Side-chain replacements in a minibinder against a DUF1907 domain-containing protein

The target is a DUF1907 domain-containing protein from Strongyloidea, possibly a single domain of it.

Target sequence: MGDLGVSAQPGPGEVVHIKCSQRIGKESFPQCIQESLARHYGQSCVSLAGIFALLRGNASVHIAPDFPDKSFRSREEFDQWLQIFNLSAPLICASVINSYDPGFGLRMHHTHCYSSHNDAGHFNNDITPETVEYEGWFTAAEKIYRID

Starting binder sequence: MKIRLEIINESELVTLFRLYIDDKLKANVLATNFGIAFLIPGGKIVVFNEDIKDPKKDLEEFKKKVKEKIEEKGF

This is the structural model for those sequences.
């Protein structure tokens, strides 16, 4: 997947439809979209919210397991508690993507995914660049939301 | 309430609908065999993990499921 063009801001009820196959660079699908928005809009703050599917391939996803029995003593202990999984397509992902942070501490992109096995977690990237296929539908966001 | 679903796009794994309630645009709805996602104008996203075999085969049953999910989350 090379550079992605985002050429138009969708109107109310309209969606930007994106299809991509094969990842060429290291940046994830939502990161590629974020970088395209940033290039196009500069310091104008534009946000997209959308849903994409990983149609073929595998993804690295992390989840928090069930709440632990003990308190964490450090951030490092908390990070070790998180679990990383290799999940196979199909995955449905909800993503919020921002073109520019005007000083609010925004995440530039944030993506949660759901599998056919009732797993849910944070999408890191596909791990199958040669075979991956994505299809996504995005619209303009009026407010910045975290997707949980 | 009157629910109308208009198919916008179809792929092998995903059907995308435009959802109207009482003749007003409510959301874009993405249906798969393991989930329903609502993309609401303004950017709110709501996802349910549901087994949706074929929403086009029994559209009235799918409309009922959509109505249930809207009422469950209150959107």
């Amino acid at each position: 997947m090379g550079d992605l063009g985002v050429s138009a801001q969708p109107g109310p009820g309209e969606v930007v439809h994106i299809k991509c196959s094969q990842r060429i660079g290291k940046e994830s699908f939502p990161q590629c979209i974020q970088e395209s928005l940033a290039r196009h809009y500069g310091q104008s703050c534009v946000s997209l919210a959308g849903i994409f599917a990983l149609l073929r391939g595998n993804a690295s996803v992390h989840i928090a397991p069930d709440f632990p029995d003990k308190s964490f003593r450090s951030r490092e202990e908390f990070d070790q508690w998180l679990q990383i999984f290799n999940l196979s397509a199909p995955l449905i992902c909800a993503s919020v993507i921002n073109s520019y942070d005007p000083g609010f501490g925004l995440r530039m992109h944030h993506t949660h995914c759901y599998s056919s096995h009732n797993d849910a977690g944070h999408f890191n990237n596909d791990i199958t660049p040669e075979t991956v296929e994505y299809e996504g539908w995005f619209t303009a966001a009026e407010k910045i939301y975290r997707i949980d | 309430m009157k629910i109308r679903l208009e198919i916008i796009n179809e792929s092998e794994l995903v059907t995308l609908f435009r959802l109207y309630i009482d003749d007003k645009l409510k959301a874009n709805v993405l249906a798969t065999n393991f989930g329903i996602a609502f993309l609401i104008p303004g950017g709110k996203i709501v996802v349910f993990n549901e087994d949706i075999k074929d929403p086009k085969k029994d559209l009235e049953e799918f409309k009922k499921k959509v109505k249930e999910k809207i009422e469950e989350k209150g959107f």

All structures and binding effects described here come from computation, not from measurement.

The N28F mutant should bind the target more tightly than the starting design, the first baseline. In the binder's third strand, N28 only grazes target G13 and V15, whereas F28 rests against both and against E14. The ring probably covers this patch better than a small polar amide can. N28F is carried forward.

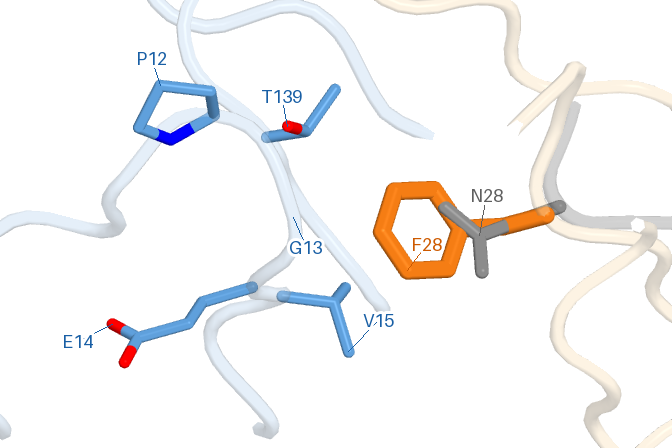
N28F beside target G13, E14 and V15, with the old side chain gray, the new one orange and target residues blue. Throughout, dashed lines are the polar contacts of just the one model drawn; the text goes by what most predictions agree on, which may be fewer bonds.

Judged against the baseline, the A37W mutant's predicted hold is neither firmer nor looser. In the fourth strand, A37 touches target I51, and tryptophan extends this to I92 and Y114. However, binder V47 loses target Y114 and binder N49 loses its hydrogen bond to target N118, which may cancel the gain. A37 stays.

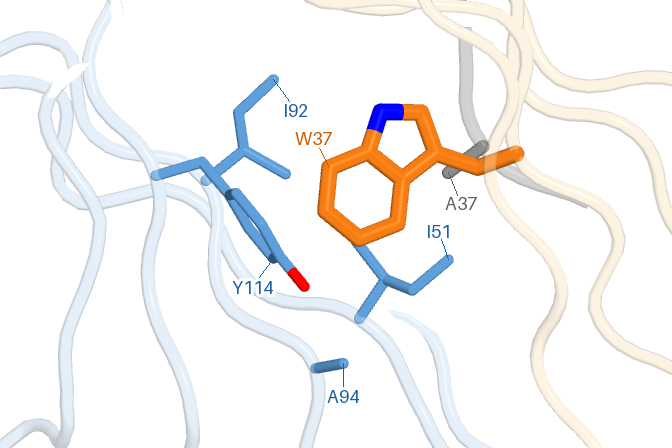
A37W with target I51, I92 and Y114.

After T32K and A37L, the binder is expected to hold on more loosely than the baseline does. Loop residue T32 originally lies against target I92, and A37 against I51, but the mutant has no reliable modelled placement. A charge beside nonpolar I92 is a plausible cause, although the replacements are not separated. Both are dropped.

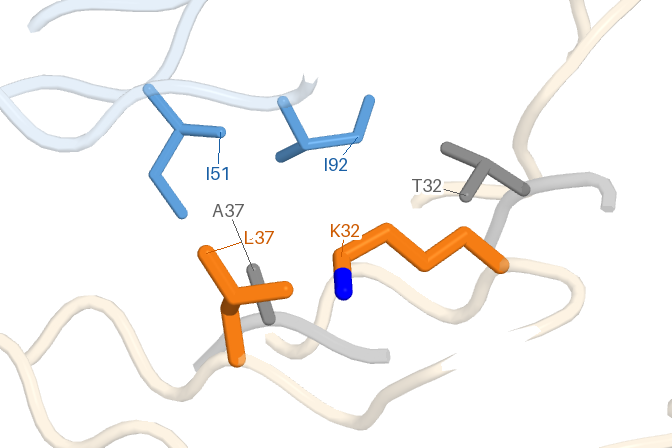
T32K and A37L with target I51 and I92.

Next to the baseline, the L13V mutant is predicted to bind equally well. The loop valine keeps leucine's contact with target L55 and adds P90, while binder S11 loses its hydrogen bond to target E135. A shorter hydrophobic side chain seems adequate here, but L13 is retained.

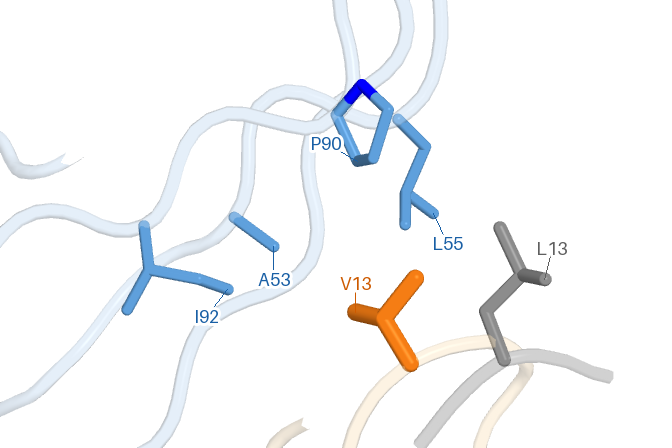
L13V with target L55 and P90.

In the N9I mutant, predicted recognition of the target is poorer. N9, in the first strand, sits at the fringe of target H17, E135 and W137, and with isoleucine the complex cannot be modelled confidently. This partly polar site may need an amide's hydrogen-bonding ability. N9 stays.

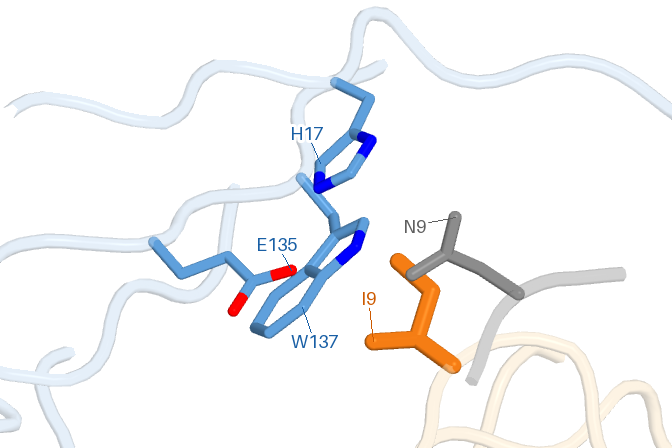
N9I with target H17, E135 and W137.

The S11V mutant should bind less tightly than the baseline. S11, also in the first strand, forms a hydrogen bond with target E135 that a valine side chain cannot make. That loss is a likely cause, though no dependable structure emerges to confirm it. The replacement is discarded.

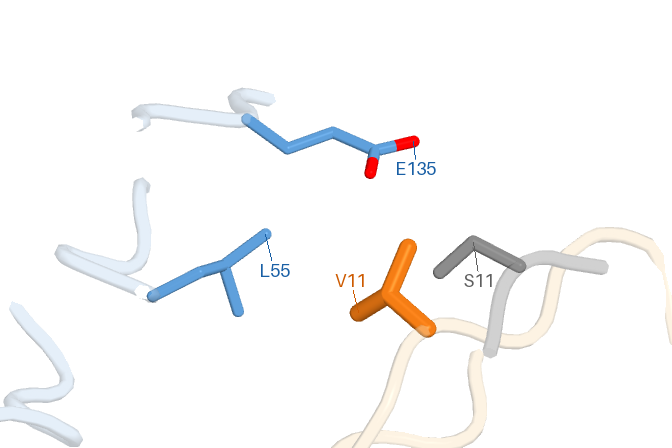
S11V with target L55 and E135.

With L16Y and L39W together, the predicted hold is far looser than the baseline's. Second-strand L16 lies against target W137, and fourth-strand L39 against A49, G50 and T139. The mutant's position on the target is uncertain. Large rings may crowd these sites, but neither can be blamed individually. Both leucines remain.

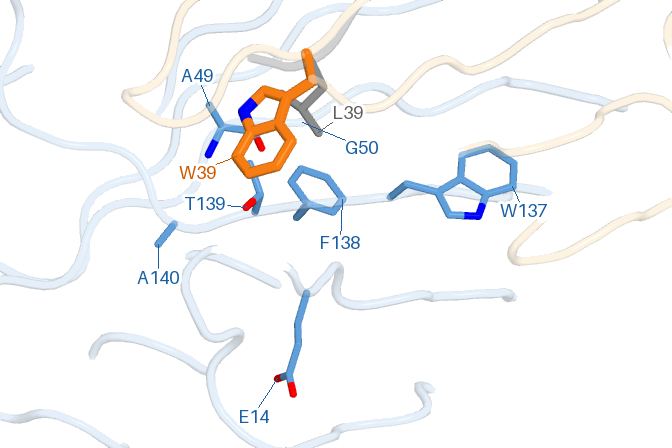
L39W, overlaid on the earlier design's pose, with target A49, G50, W137 and T139.

After N49R, the binder is expected to hold on more tightly than the baseline does. In the fifth strand, N49 forms a hydrogen bond with target N118. Arginine bonds to the backbone of N118 and also lies along that residue and Y114, so its length appears to supply packing as well as a polar contact. N49R joins the baseline.

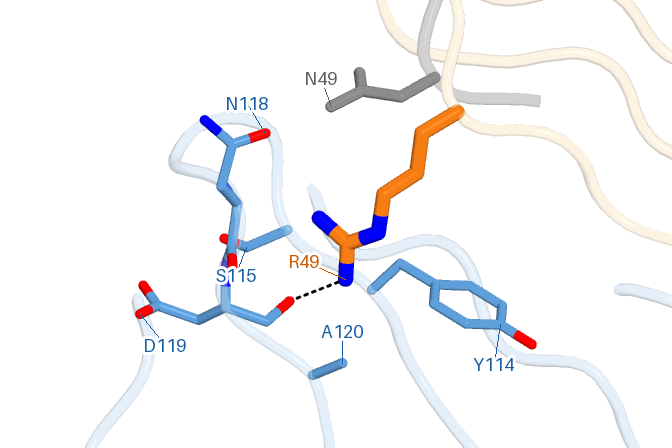
N49R with target Y114 and N118.

Next to the baseline, the mutant carrying F34M and G43D is predicted to bind equally well. Loop residue F34 contacts target I92, Y114, S115 and S116, and methionine trades Y114 for P90 and L91. Fifth-strand G43 brushes target A49 and A140 to E142, while aspartate makes no lasting contact. Flexible methionine may stand in for the ring, though opposing effects could be hidden. Neither replacement is kept.

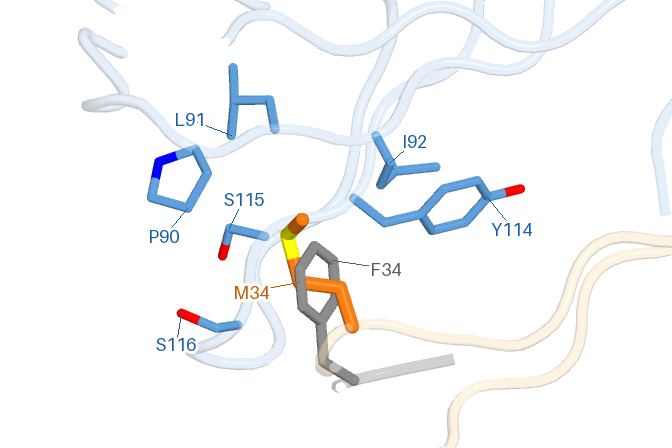
F34M with target P90, L91, I92, Y114, S115 and S116.

In the L39V mutant, computed recognition is poorer. Leucine sits against target A49, G50 and T139, but valine only skims A49, I51 and T139. It is probably too short to fill the space, and L39 stays.

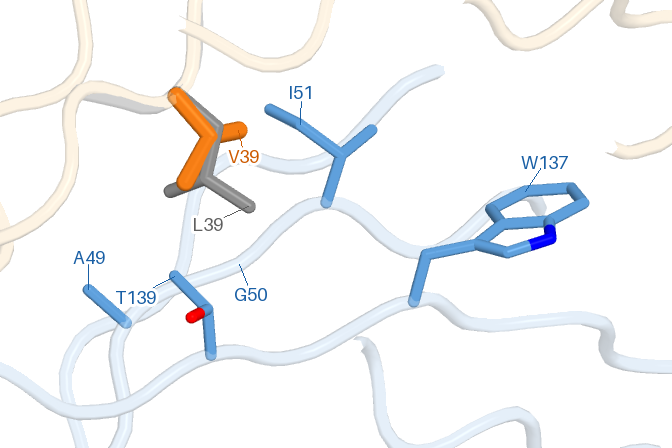
L39V with target A49, G50, I51 and T139.

The L13I mutant should bind as well as the baseline. Isoleucine preserves the contacts with target L55 and P90 and exchanges I92 for A53. As with valine, this nonpolar patch seems indifferent to the exact aliphatic shape. The baseline is unchanged.

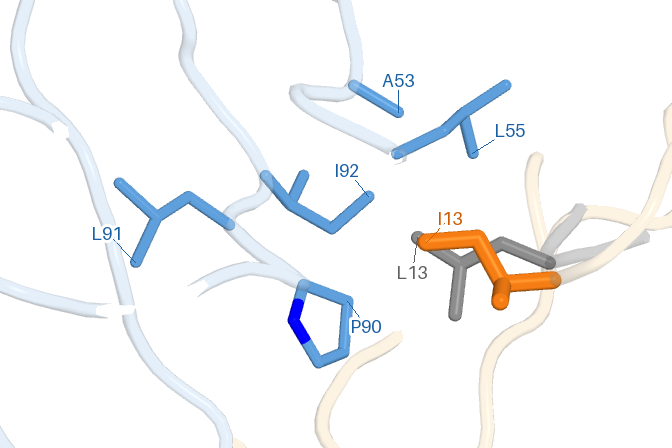
L13I with target A53, L55, P90 and I92.

Judged against the baseline, the N9L mutant's predicted hold is far looser. Asparagine's light contacts with target H17, E135 and W137 give little warning of this, and the mutant yields no trustworthy complex. Both leucine and isoleucine do worse, suggesting that polarity matters here. N9 is retained.

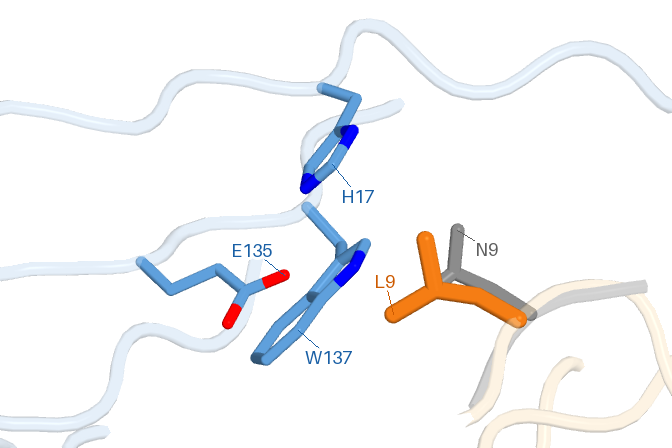
N9L with target H17, E135 and W137.

After G42V, the binder is expected to hold on more loosely than the baseline does. The loop glycine makes a backbone-to-backbone hydrogen bond with target E142. Valine loses it and only grazes A141, E142 and K143, perhaps because its branched side chain disfavors the required backbone shape. G42 stays.

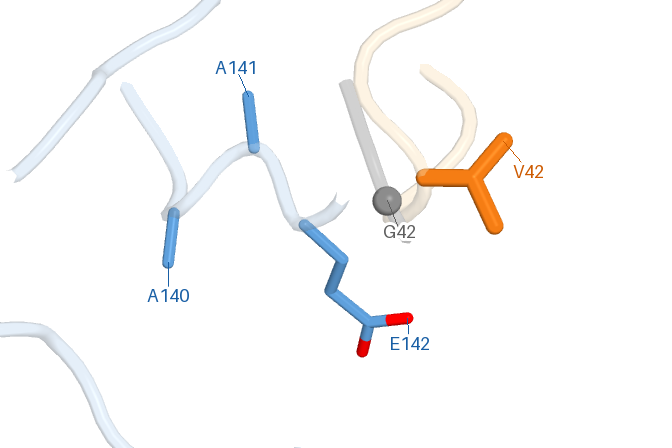
G42V with target A141 and E142.

Next to the baseline, the mutant with E12L and L30I is predicted to bind worse. Loop residue E12 forms a salt bridge with target R56, whereas leucine finds no stable partner. In the third strand, I30 keeps L30's contacts with target I51 and W137. The lost charge pair is the more obvious explanation, but it is not isolated, and binder R49 also loses its bond to target N118. Both replacements are dropped.

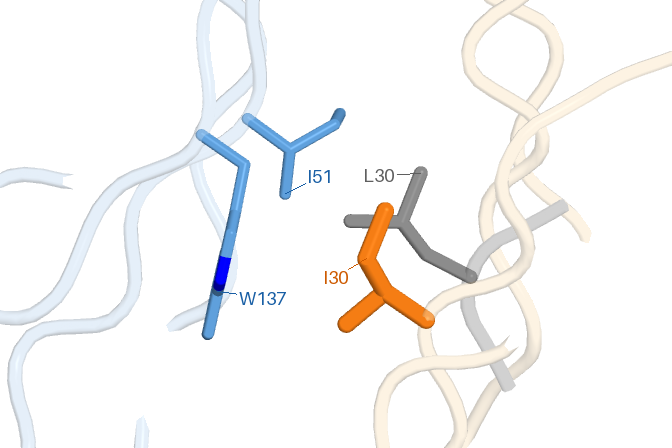
L30I with target I51 and W137.

In the V14F mutant, predicted recognition is better. Second-strand V14 touches target W137, and phenylalanine spans both W137 and E135, plausibly covering more surface beside the tryptophan ring. Nearby contacts also shift, with binder N9 taking over from S11 as the hydrogen-bond partner of target E135. V14F is carried forward.

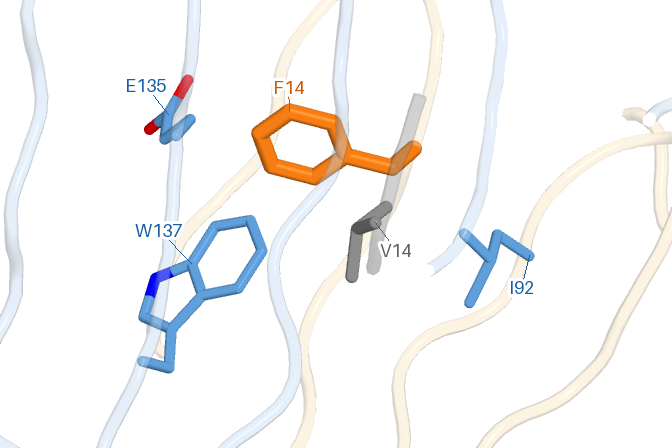
V14F with target E135 and W137.

The T32S mutant should bind far less tightly than the baseline. Threonine lies against target I92, which serine scarcely reaches, and binder N9 loses its bond to target E135. Threonine's methyl group probably provides the packing and may steady the loop. T32 stays.

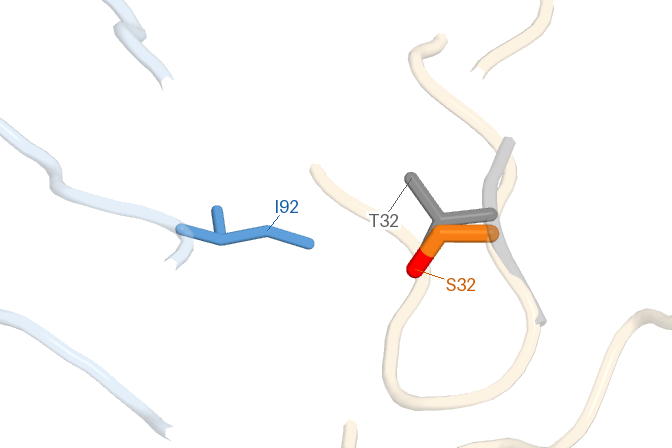
T32S with target I92.

With G35A and I70V, the predicted hold is firmer than the baseline's. Fourth-strand G35 brushes target I92, while neither the alanine nor either residue at helix position 70 makes a steady target contact. Elsewhere, binder I45 gains target I51 and binder R18 loses its bond to target G13. The contacts do not explain the improvement, although alanine might stiffen the strand. Both replacements are kept.

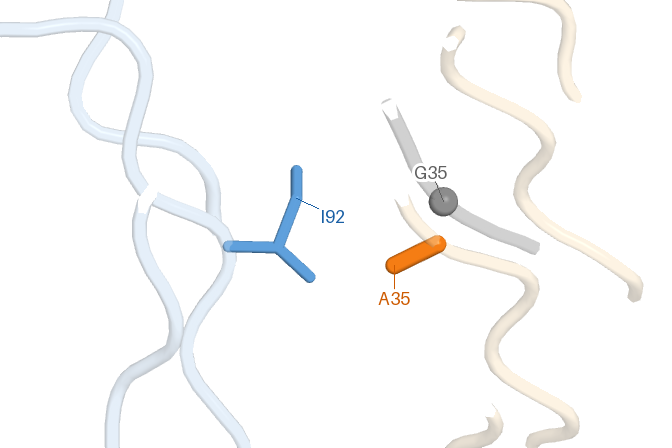
G35A with target I92.

After S11R and I36L, the binder is expected to hold on more tightly than the baseline does. S11 has no steady contact in this baseline, whereas arginine forms a salt bridge with target E135, despite the like charge of target K19 nearby. Fourth-strand position 36 stays clear of the target before and after. Binder N9 switches its hydrogen bond from target E135 to W137, and binder A35 settles against target I92. The salt bridge is a plausible contributor, but its share is not isolated. Both replacements are kept.

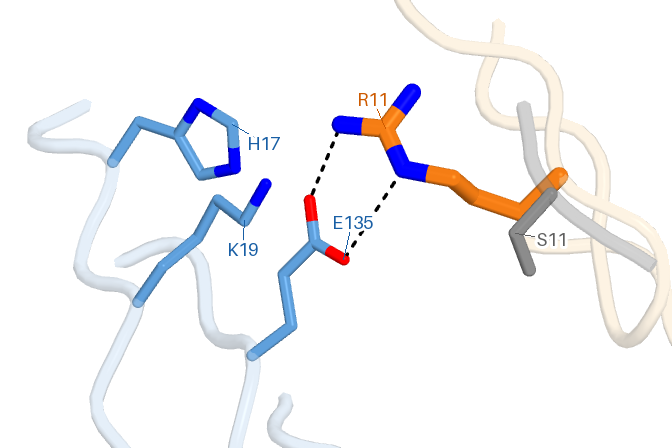
S11R with target H17, K19 and E135.

This last mutant is the best design overall, carrying S11R, V14F, N28F, G35A, I36L, N49R and I70V. It is predicted to bind far better than the start, with a confidently modelled interface.

Final binder sequence: MKIRLEIINERELFTLFRLYIDDKLKAFVLATNFALAFLIPGGKIVVFREDIKDPKKDLEEFKKKVKEKVEEKGF

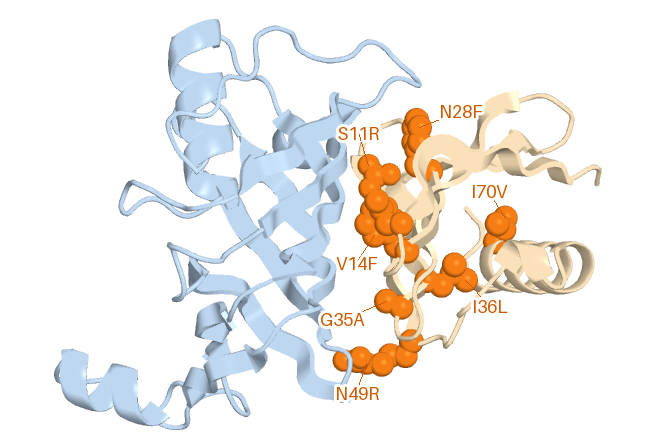
The final complex, with the target pale blue, the binder pale orange and side chains that differ from the start as orange spheres.

The predictions favor a binder whose strands and loops cover the target's nonpolar surface with closely fitted side chains. Phenylalanine suits binder position 28, over target G13 and V15, and position 14, beside target W137. Binder L16, L30, F34, I45 and V47 complete the packing, with leucine preferred at 39 near target G50 and T139, and threonine at 32 against target I92. Position 13 accepts leucine, isoleucine or valine, and tryptophan at 37 adds no net benefit.

Among polar contacts, the predictions favor asparagine at binder position 9, arginine at 49 near target N118, and glycine at 42 for the backbone bond to target E142. With less certainty, they favor arginine at 11 facing target E135 and glutamate at 12 near target R56. They argue against aliphatic replacements at 9 and 11, valine at 42, shorter side chains at 32 and 39, lysine at 32 combined with leucine at 37, and large rings at 16 and 39 together.